# An antibody Fv against an HPr domain-containing protein

A tyrosine on a short helix stood at the centre of the site, where loops from both antibody chains met. It belonged to the target, an HPr domain-containing protein from Eubacteriales. All structures and effects on binding here were computed, not measured, with each verdict reflecting how a structure prediction model rated the interface.

Target sequence: MITKKMFSTINEIQQIQRLASVCPEPVGIHSEDGSIIIDAKSYIGMYAIDFRRPVCIVTESKEFHEAIRDIGKTITD

Starting Fv: VH: EVQLVQSGAEVKKPGESLKISCKGSGYTFTDYVIGWVRQMPGKGLEWMGIIEISNSDTRYSPSFQGQVTISADKSITTAYLQWSSLKASDTAMYYCARSITGGPPIIFALWGQGTLVTVSS VL: DIVMTQTPLSSPVTLGQPASISCRSSQSDENNIYDNVVSWLQQRPGQPPRLLIYEASNRFSGVPDRFSGSGAGTDFTLKISRVEAEDVGVYYCMQTGEFPFTFGGGTKVEIK

In silico complex, binder last:
């Protein structure tokens, strides 16, 4: 299950990571072109992603996708 | 009380091994990053590396990669800095520091008292 | 690696007068939206470092309001509006916007 997001502030990124840290299921963040894949729970991994571009949130957790609905801008298409 | 308490001063000879410790208390240890910083006598601060406690991931400064090992034991809320073979040039004060919280950016707010390591023949 | 250059190396200041410390990065933190991730640390004689300012301009809890930070891009400044005897020590800037994390060389503040 995939949600594409555009984040504009550090606070939005921090909210994602806080939610990921308490999510029992794996939460991945993929770069827009898919070349970089990291664990959203990883502080070190988050340094590898260019958040000035859209990213894909990849998890089987429906609850996680619902919790992030209003964080950042959801990209359709 | 939230604090980092480091192990005591060490006097060693070149070629000996050493493992110094940084014990965190008063907070959830696994929520944070612990970094290590060297200060050689009369010199400035140098970032050595970090460990992300929850997953044991490490990142080293290029200057220290292969020279030290950073590790942690979650069961006793303790991070470690370790040398397999000390050199006289390892004589320095060593600080551990904890991140604030949340994800990036990593910002070091809480500092240990330091561990003086003296390596001399 | 981002090199952080501090000036001056030494800042002798008359008690009660202002001090200003500059830190210049060799390049902007280009790591997405982690711009301006520069901290200022104080190290009093014989003590561990203490966080004063984070993210260029945010004063950390318990830090007196005579300390202020400013700057963006490559140029950052720590100001002490009125130096007190307890402010003697070495001040460091540190960037944590991208690996490897790097410190400036330090600025010694002393009372003349």
């Amino acid at each position: 299950m995939i949600t594409k997001k555009m984040f504009s502030t550090i606070n939005e990124i921090q909210q994602i990571q806080r939610l990921a840290s308490v999510c029992p299921e794996p939460v991945g963040i993929h770069s827009e072109d898919g070349s970089i894949i990291i664990d959203a729970k990883s502080y070190i991994g988050m340094y590898a992603i260019d958040f000035r571009r859209p990213v894909c949130i990849v998890t089987e957790s429906k609850e996680f996708h619902e919790a992030i609905r209003d964080i950042g801008k959801t990209i359709t298409d | 009380e939230v604090q980092l308490v480091q192990s005591g001063a060490e006097v060693k000879k070149p070629g000996e091994s050493l493992k110094i410790s940084c014990k965190g208390s008063g907070y959830t240890f696994t929520d944070y990053v612990i970094g290590w910083v060297r200060q050689m006598p009369g010199k400035g601060l140098e970032w050595m590396g970090i460990i992300e406690i929850s997953n044991s991931d490490t990142r080293y400064s290029p200057s220290f990669q292969g020279q030290v090992t950073i590790s942690a034991d979650k069961s006793i809320t303790t991070a470690y800095l370790q040398w397999s073979s000390l050199k006289a040039s390892d004589t320095a004060m060593y600080y551990c520091a904890r991140s604030i919280t949340g994800g990036p950016p990593i910002i070091f707010a809480l500092w240990g008292q330091g561990t003086l390591v003296t390596v001399s023949s | 690696d981002i090199v952080m250059t501090q000036t001056p190396l030494s800042s002798p200041v008359t008690l009660g007068q202002p001090a200003s410390i500059s830190c210049r990065s060799s390049q902007s933190d280009e790591n997405n939206i982690y711009d301006n991730v520069v901290s200022w640390l104080q190290q009093r004689p014989g003590q561990p470092p203490r966080l004063l300012i984070y993210e260029a301009s945010n004063r950390f809890s318990g830090v007196p309001d005579r300390f202020s930070g400013s700057g963006a891009g490559t140029d950052f400044t720590l100001k002490i509006s009125r130096v007190e005897a307890e402010d003697v020590g070495v001040y460091y800037c540190m960037q944590t916007g991208e690996f490897p994390f790097t410190f400036g060389g330090g600025t010694k503040v002393e009372i003349k």

H: and L: mark the binder's heavy and light chains, and unprefixed residues are the target's. Numbering is sequential along each chain and follows no antibody scheme. Each variant was made from, and compared with, the parent sequence, meaning the best design so far.

At the start, that tyrosine, Y47, lay among H:I106, L:Y34, L:F99 and L:F101. CDR-H2 faced S42 through I44, CDR-H3 reached across to Q17 and I10, and CDR-L1 covered T9, I10, I13 and F51.

## The rim around I44 and Y47

The first variant paired H:I53L with L:F99L and was, by the model, about as likely to bind as the parent sequence. Neither residue at H:53 held a steady contact. Leucine at L:99 still met Y47 but no longer reached I44, suggesting that this contact was dispensable. Neither substitution was kept.

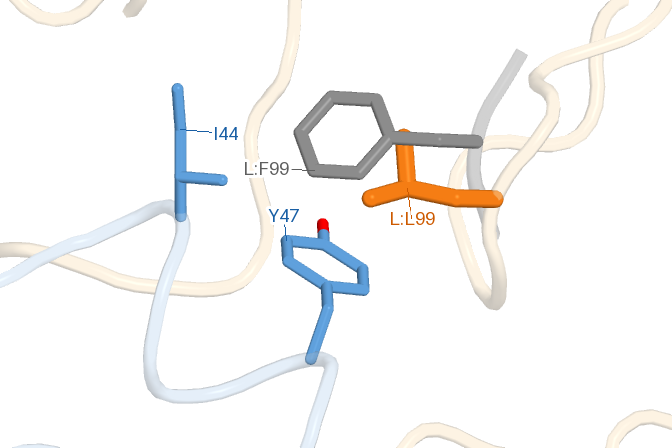
L:F99L beside I44 and Y47, with the old side chain gray, the new one orange and target residues blue. The close-ups each come from a single predicted structure, whose polar contacts are dashed; a bond that most other predictions lack is treated as absent in the text.

H:R59Y left the predicted chance of binding about level and was set aside. Tyrosine lay against I44 as arginine had. An aromatic ring and arginine's hydrocarbon stem can both cover a nonpolar side chain, which may explain the tie.

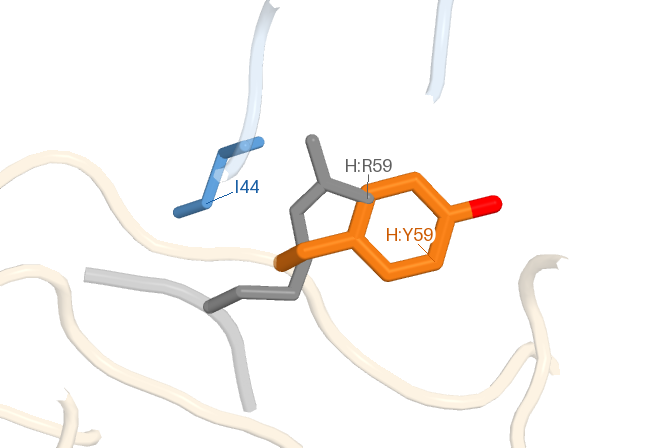
H:R59Y next to target I44.

With L:N32F, the model again saw no clear difference, and the parent sequence stood. Asparagine had only grazed R52, whereas phenylalanine rested against S8 and R52, and the H:G103 backbone gained a hydrogen bond to Y43. The added contact brought no evident benefit.

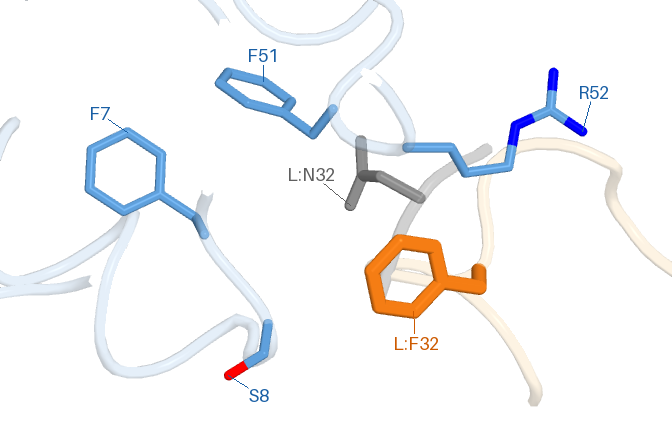
L:N32F among F7, S8, F51 and R52, with the old binder overlaid on the new pose.

Together, L:Y34H and L:F99Y made binding far less likely in the model and were discarded. Histidine at L:34 touched T9 and I10 but lost Y47, while tyrosine at L:99 kept Y47 and lost I44. Because the first variant had tolerated that loss of I44, the smaller, more polar histidine was a plausible culprit, although the new hydroxyl at L:99 could also have hurt.

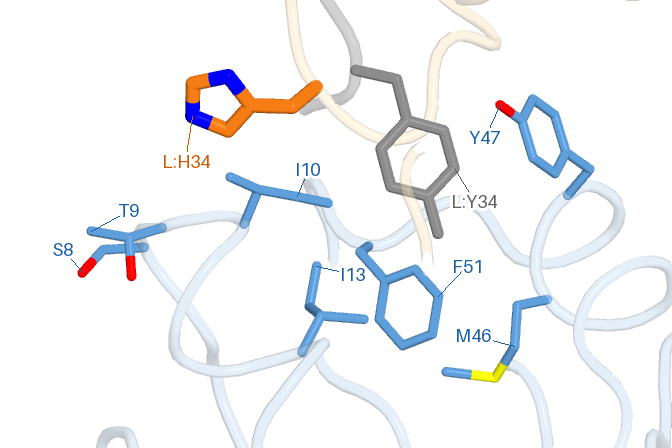
L:Y34H with nearby target residues, including T9, I10, M46 and Y47.

A variant carrying H:G103A and L:F101L was predicted to be no more or less likely to bind, and was not adopted. Leucine gave up phenylalanine's contact with Y47. Meanwhile Y43 traded its hydrogen bond with the H:G102 backbone for bonds with H:S99 and the backbones of H:T101 and H:A103, and also met H:I106. Gains and losses may have cancelled.

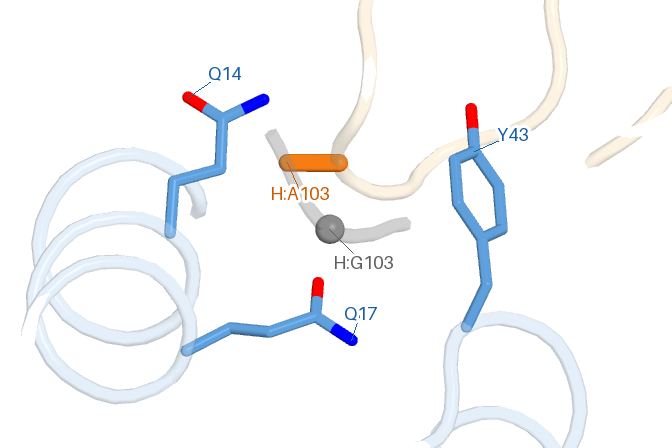
H:G103A near Q14, Q17 and Y43.

H:T58Y with L:N31Q also made little difference to modelled binding, so the parent sequence remained. Both positions were peripheral: H:58 skimmed I44 with either side chain, and glutamine at L:31 retained only a faint contact with R52, where asparagine had also brushed Y47 and I49.

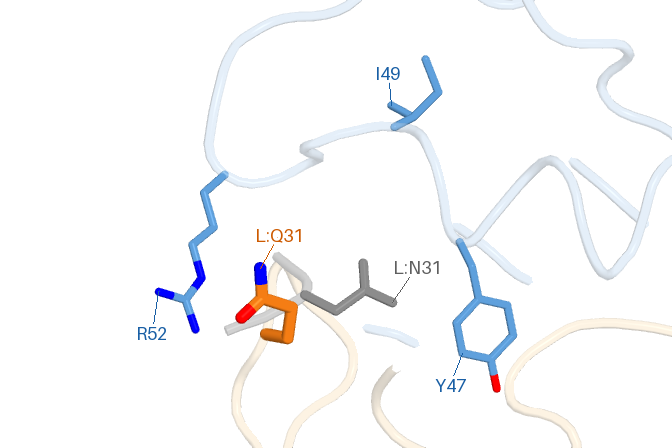
L:N31Q alongside Y47, I49 and R52.

## The heavy chain at S42, Y43 and I44

H:E52H was less likely to bind, by the model, and was rejected. Glutamate had hydrogen-bonded to S42 and to the backbone of Y43 and I44. These residues begin a helix, where exposed backbone NH groups suit a negatively charged acceptor. Histidine merely leaned on Y43, and new backbone hydrogen bonds from H:G103 to Y43 and L:D29 to R52 apparently could not compensate.

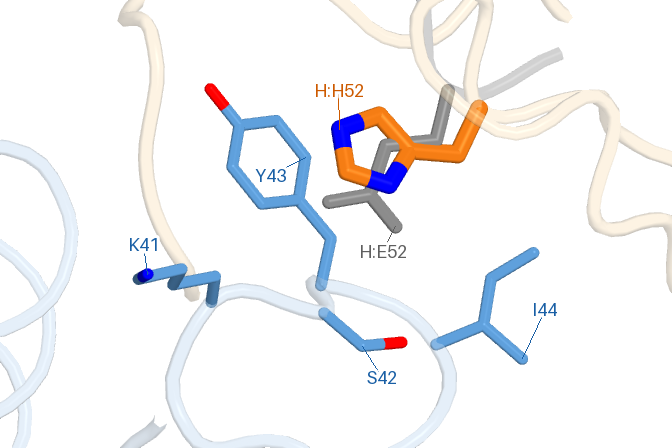
H:E52H facing K41, S42, Y43 and I44.

Combining H:D31G and H:G102D left the prediction essentially unchanged, and neither was retained. Glycine at H:31 made a backbone hydrogen bond to Y43, which aspartate had scarcely reached, and H:102 preserved its own. Both bonds used the binder's main chain, so the side chains probably mattered little.

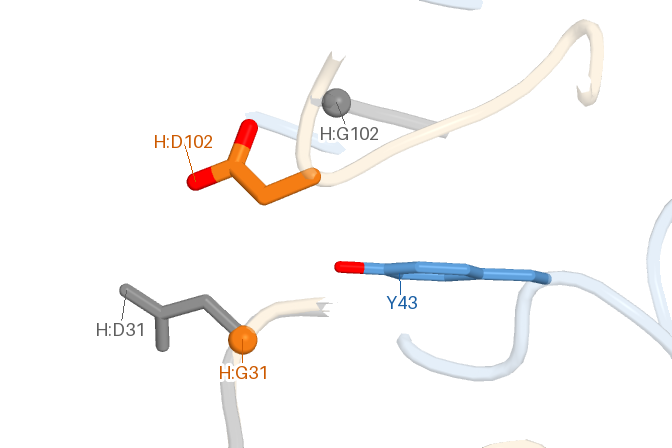
H:G102D and H:D31G around Y43, with the old binder superimposed on the new pose.

The model judged H:E52K far less likely to bind, so glutamate stayed. The complex could not be placed reliably, leaving no new contacts to interpret. Lysine cannot accept glutamate's hydrogen bonds, and its positive charge would be expected to suit the start of a helix poorly.

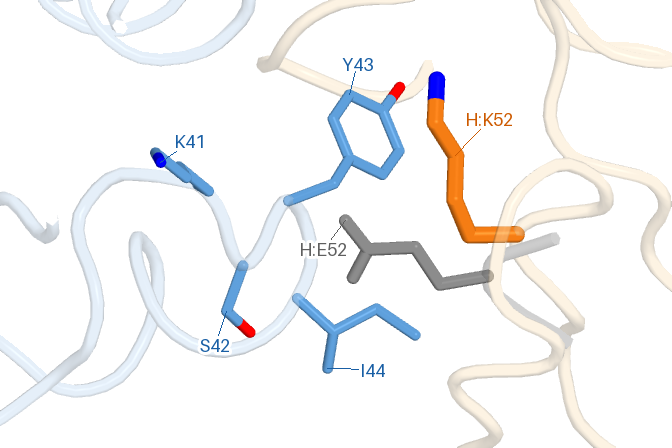
H:E52K with target residues K41 through I44.

H:N55L neither raised nor lowered the predicted likelihood of binding appreciably and was dropped. Leucine settled against S42, which asparagine had only brushed, but a small polar serine presumably offered little nonpolar surface to bury.

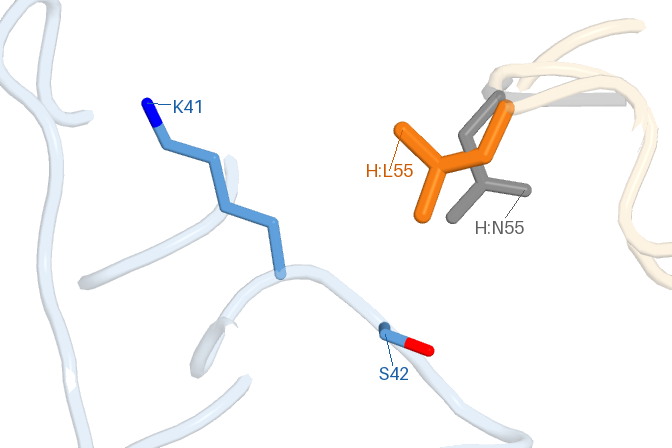
H:N55L beside K41 and S42.

After H:D57F, binding looked about as likely to the model as before, and the starting design remained the parent sequence. Aspartate had lain against I44, whereas phenylalanine only skirted S42 and I44. H:R59 also lost I44, while H:I106 gained Y43. These outer contacts with I44 seemed to tolerate change.

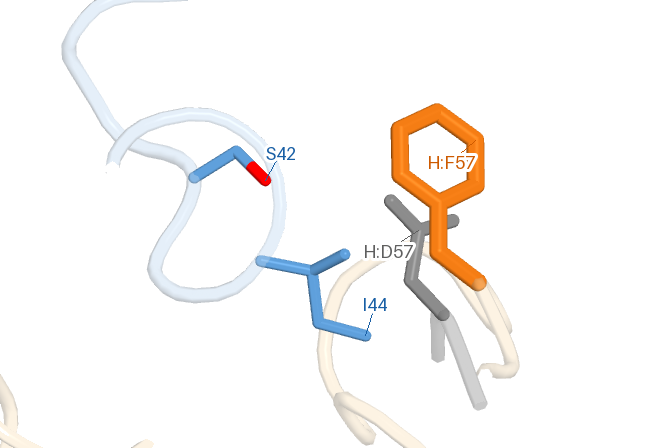
H:D57F near S42 and I44.

## CDR-H3 and CDR-L1 across the helices

H:P104V made the Fv more likely to bind, by the model, and this variant became the parent sequence. Proline had contacted Q17 and M46. Valine kept both, added Y43 and Y47, and hydrogen-bonded through its backbone to Q14 and Q17, although H:G102 lost its bond to Y43. Removing the proline ring frees a backbone NH and relaxes the main chain, which probably let the loop fit better between the helices.

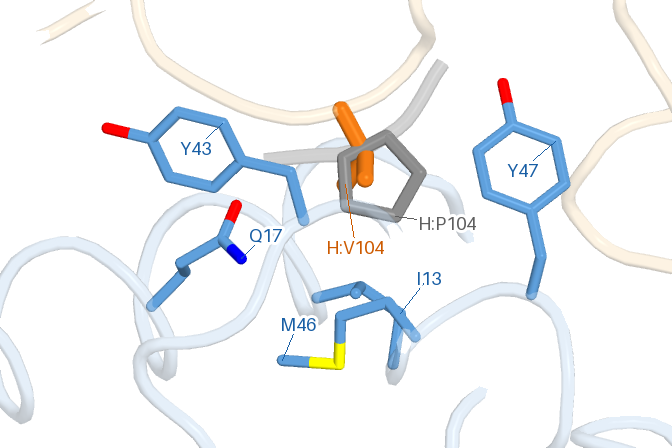
H:P104V among I13, Q17, Y43, M46 and Y47.

On that background, L:I33P gave much the same predicted chance of binding and was not carried forward. Both residues met S8, T9 and F51, but proline exchanged I10 for I13, which L:Y34 now touched too. This looked like an even trade of nonpolar contacts.

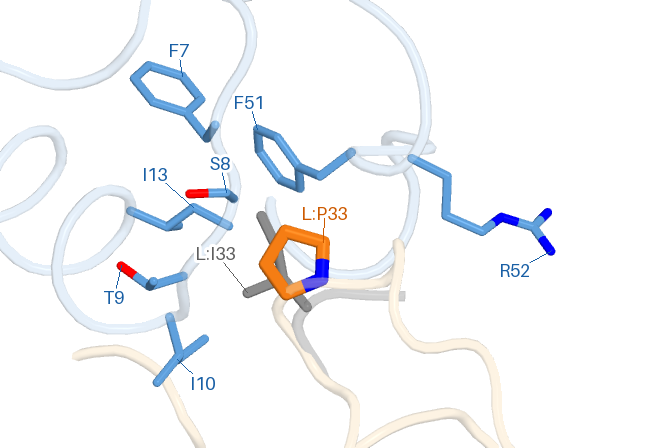
L:I33P with neighbours including S8, T9, I10, I13 and F51.

For H:G102R with L:Y34W, the model found binding more likely, and both entered the parent sequence. Arginine made only glancing contact with S21 and Y43, much as glycine had with Y43. Tryptophan stayed against I10 and Y47 but lost tyrosine's contact with M46, including a hydrogen bond to its backbone. The larger ring may have filled the space better, but the contacts did not explain the gain, and neither substitution was tested alone.

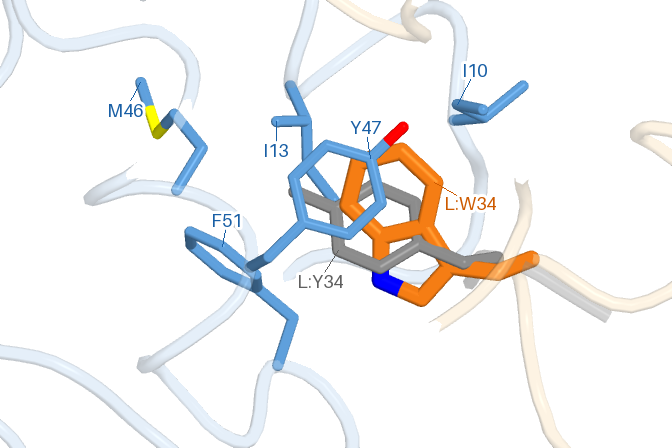
L:Y34W amid I10, I13, M46, Y47 and F51.

Introducing H:G103I and H:V104P left the variant far less likely to bind in the model, so both were discarded. Isoleucine reached Q14, Q17 and R18 and made a backbone hydrogen bond to Y43, where glycine had hardly engaged. Proline still touched Q17 but lost valine's hydrogen bond to it and the contact with Y43, and H:P105 left I10. Restoring proline probably undid the earlier gain, though bulk at H:103 may also have strained the loop.

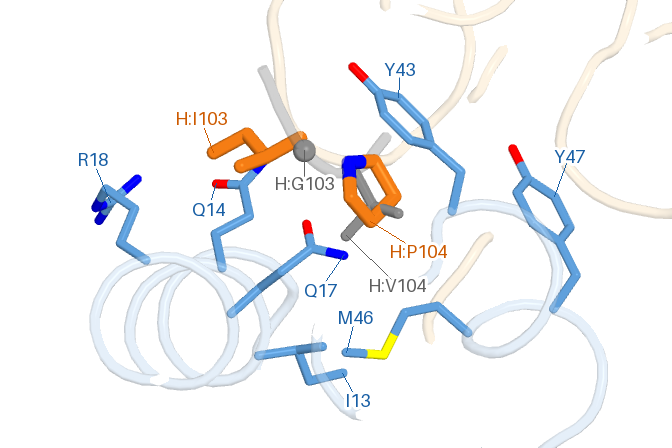
H:V104P and H:G103I near target residues including Q14, Q17, R18, Y43 and M46.

L:I33P together with L:T96S raised the modelled likelihood of binding, and both were kept. Proline retained T9, I13 and F51, added S8, and formed a backbone-to-backbone hydrogen bond with I10. Serine preserved threonine's backbone bond to Y47, and H:V104 regained contact with that ring. Since L:I33P alone had been neutral in an earlier parent sequence, the benefit could have come from serine, from proline beside the newer L:W34, or from their combination.

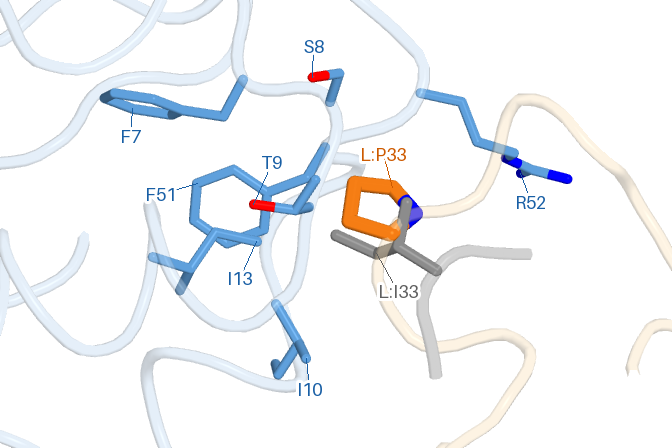
L:I33P beside F7 through I10, I13, F51 and R52.

## The interface as a whole

That last variant was the best overall and, by the model, far more likely to bind than the start. It carried H:G102R, H:P104V, L:I33P, L:Y34W and L:T96S, and its interface was predicted with confidence.

Final Fv: VH: EVQLVQSGAEVKKPGESLKISCKGSGYTFTDYVIGWVRQMPGKGLEWMGIIEISNSDTRYSPSFQGQVTISADKSITTAYLQWSSLKASDTAMYYCARSITRGVPIIFALWGQGTLVTVSS VL: DIVMTQTPLSSPVTLGQPASISCRSSQSDENNPWDNVVSWLQQRPGQPPRLLIYEASNRFSGVPDRFSGSGAGTDFTLKISRVEAEDVGVYYCMQSGEFPFTFGGGTKVEIK

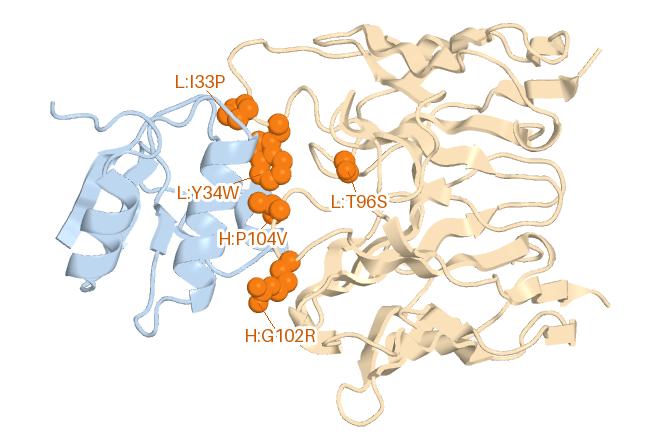
The whole final complex, with the target pale blue, the binder pale orange and side chains that differ from the start as orange spheres.

The predictions favored glutamate at H:52, accepting hydrogen bonds from the backbone of Y43 and I44. At H:104 they favored valine, with a compact nonpolar side chain against Y43, M46 and Y47 and a backbone available to Q14 and Q17. In CDR-L1 they leaned toward a large aromatic at L:34, spanning I10 and Y47, beside proline or isoleucine at L:33, though the evidence for L:34 came only from paired substitutions. H:I106, L:F99, L:F101 and the backbone of L:96 completed the enclosure of Y47.

Larger or more hydrophobic side chains at the rim, including H:55, H:57 and L:32, brought no predicted advantage. The model's results argued against histidine and especially lysine at H:52, against proline at H:104, and against pairing histidine at L:34 with tyrosine at L:99.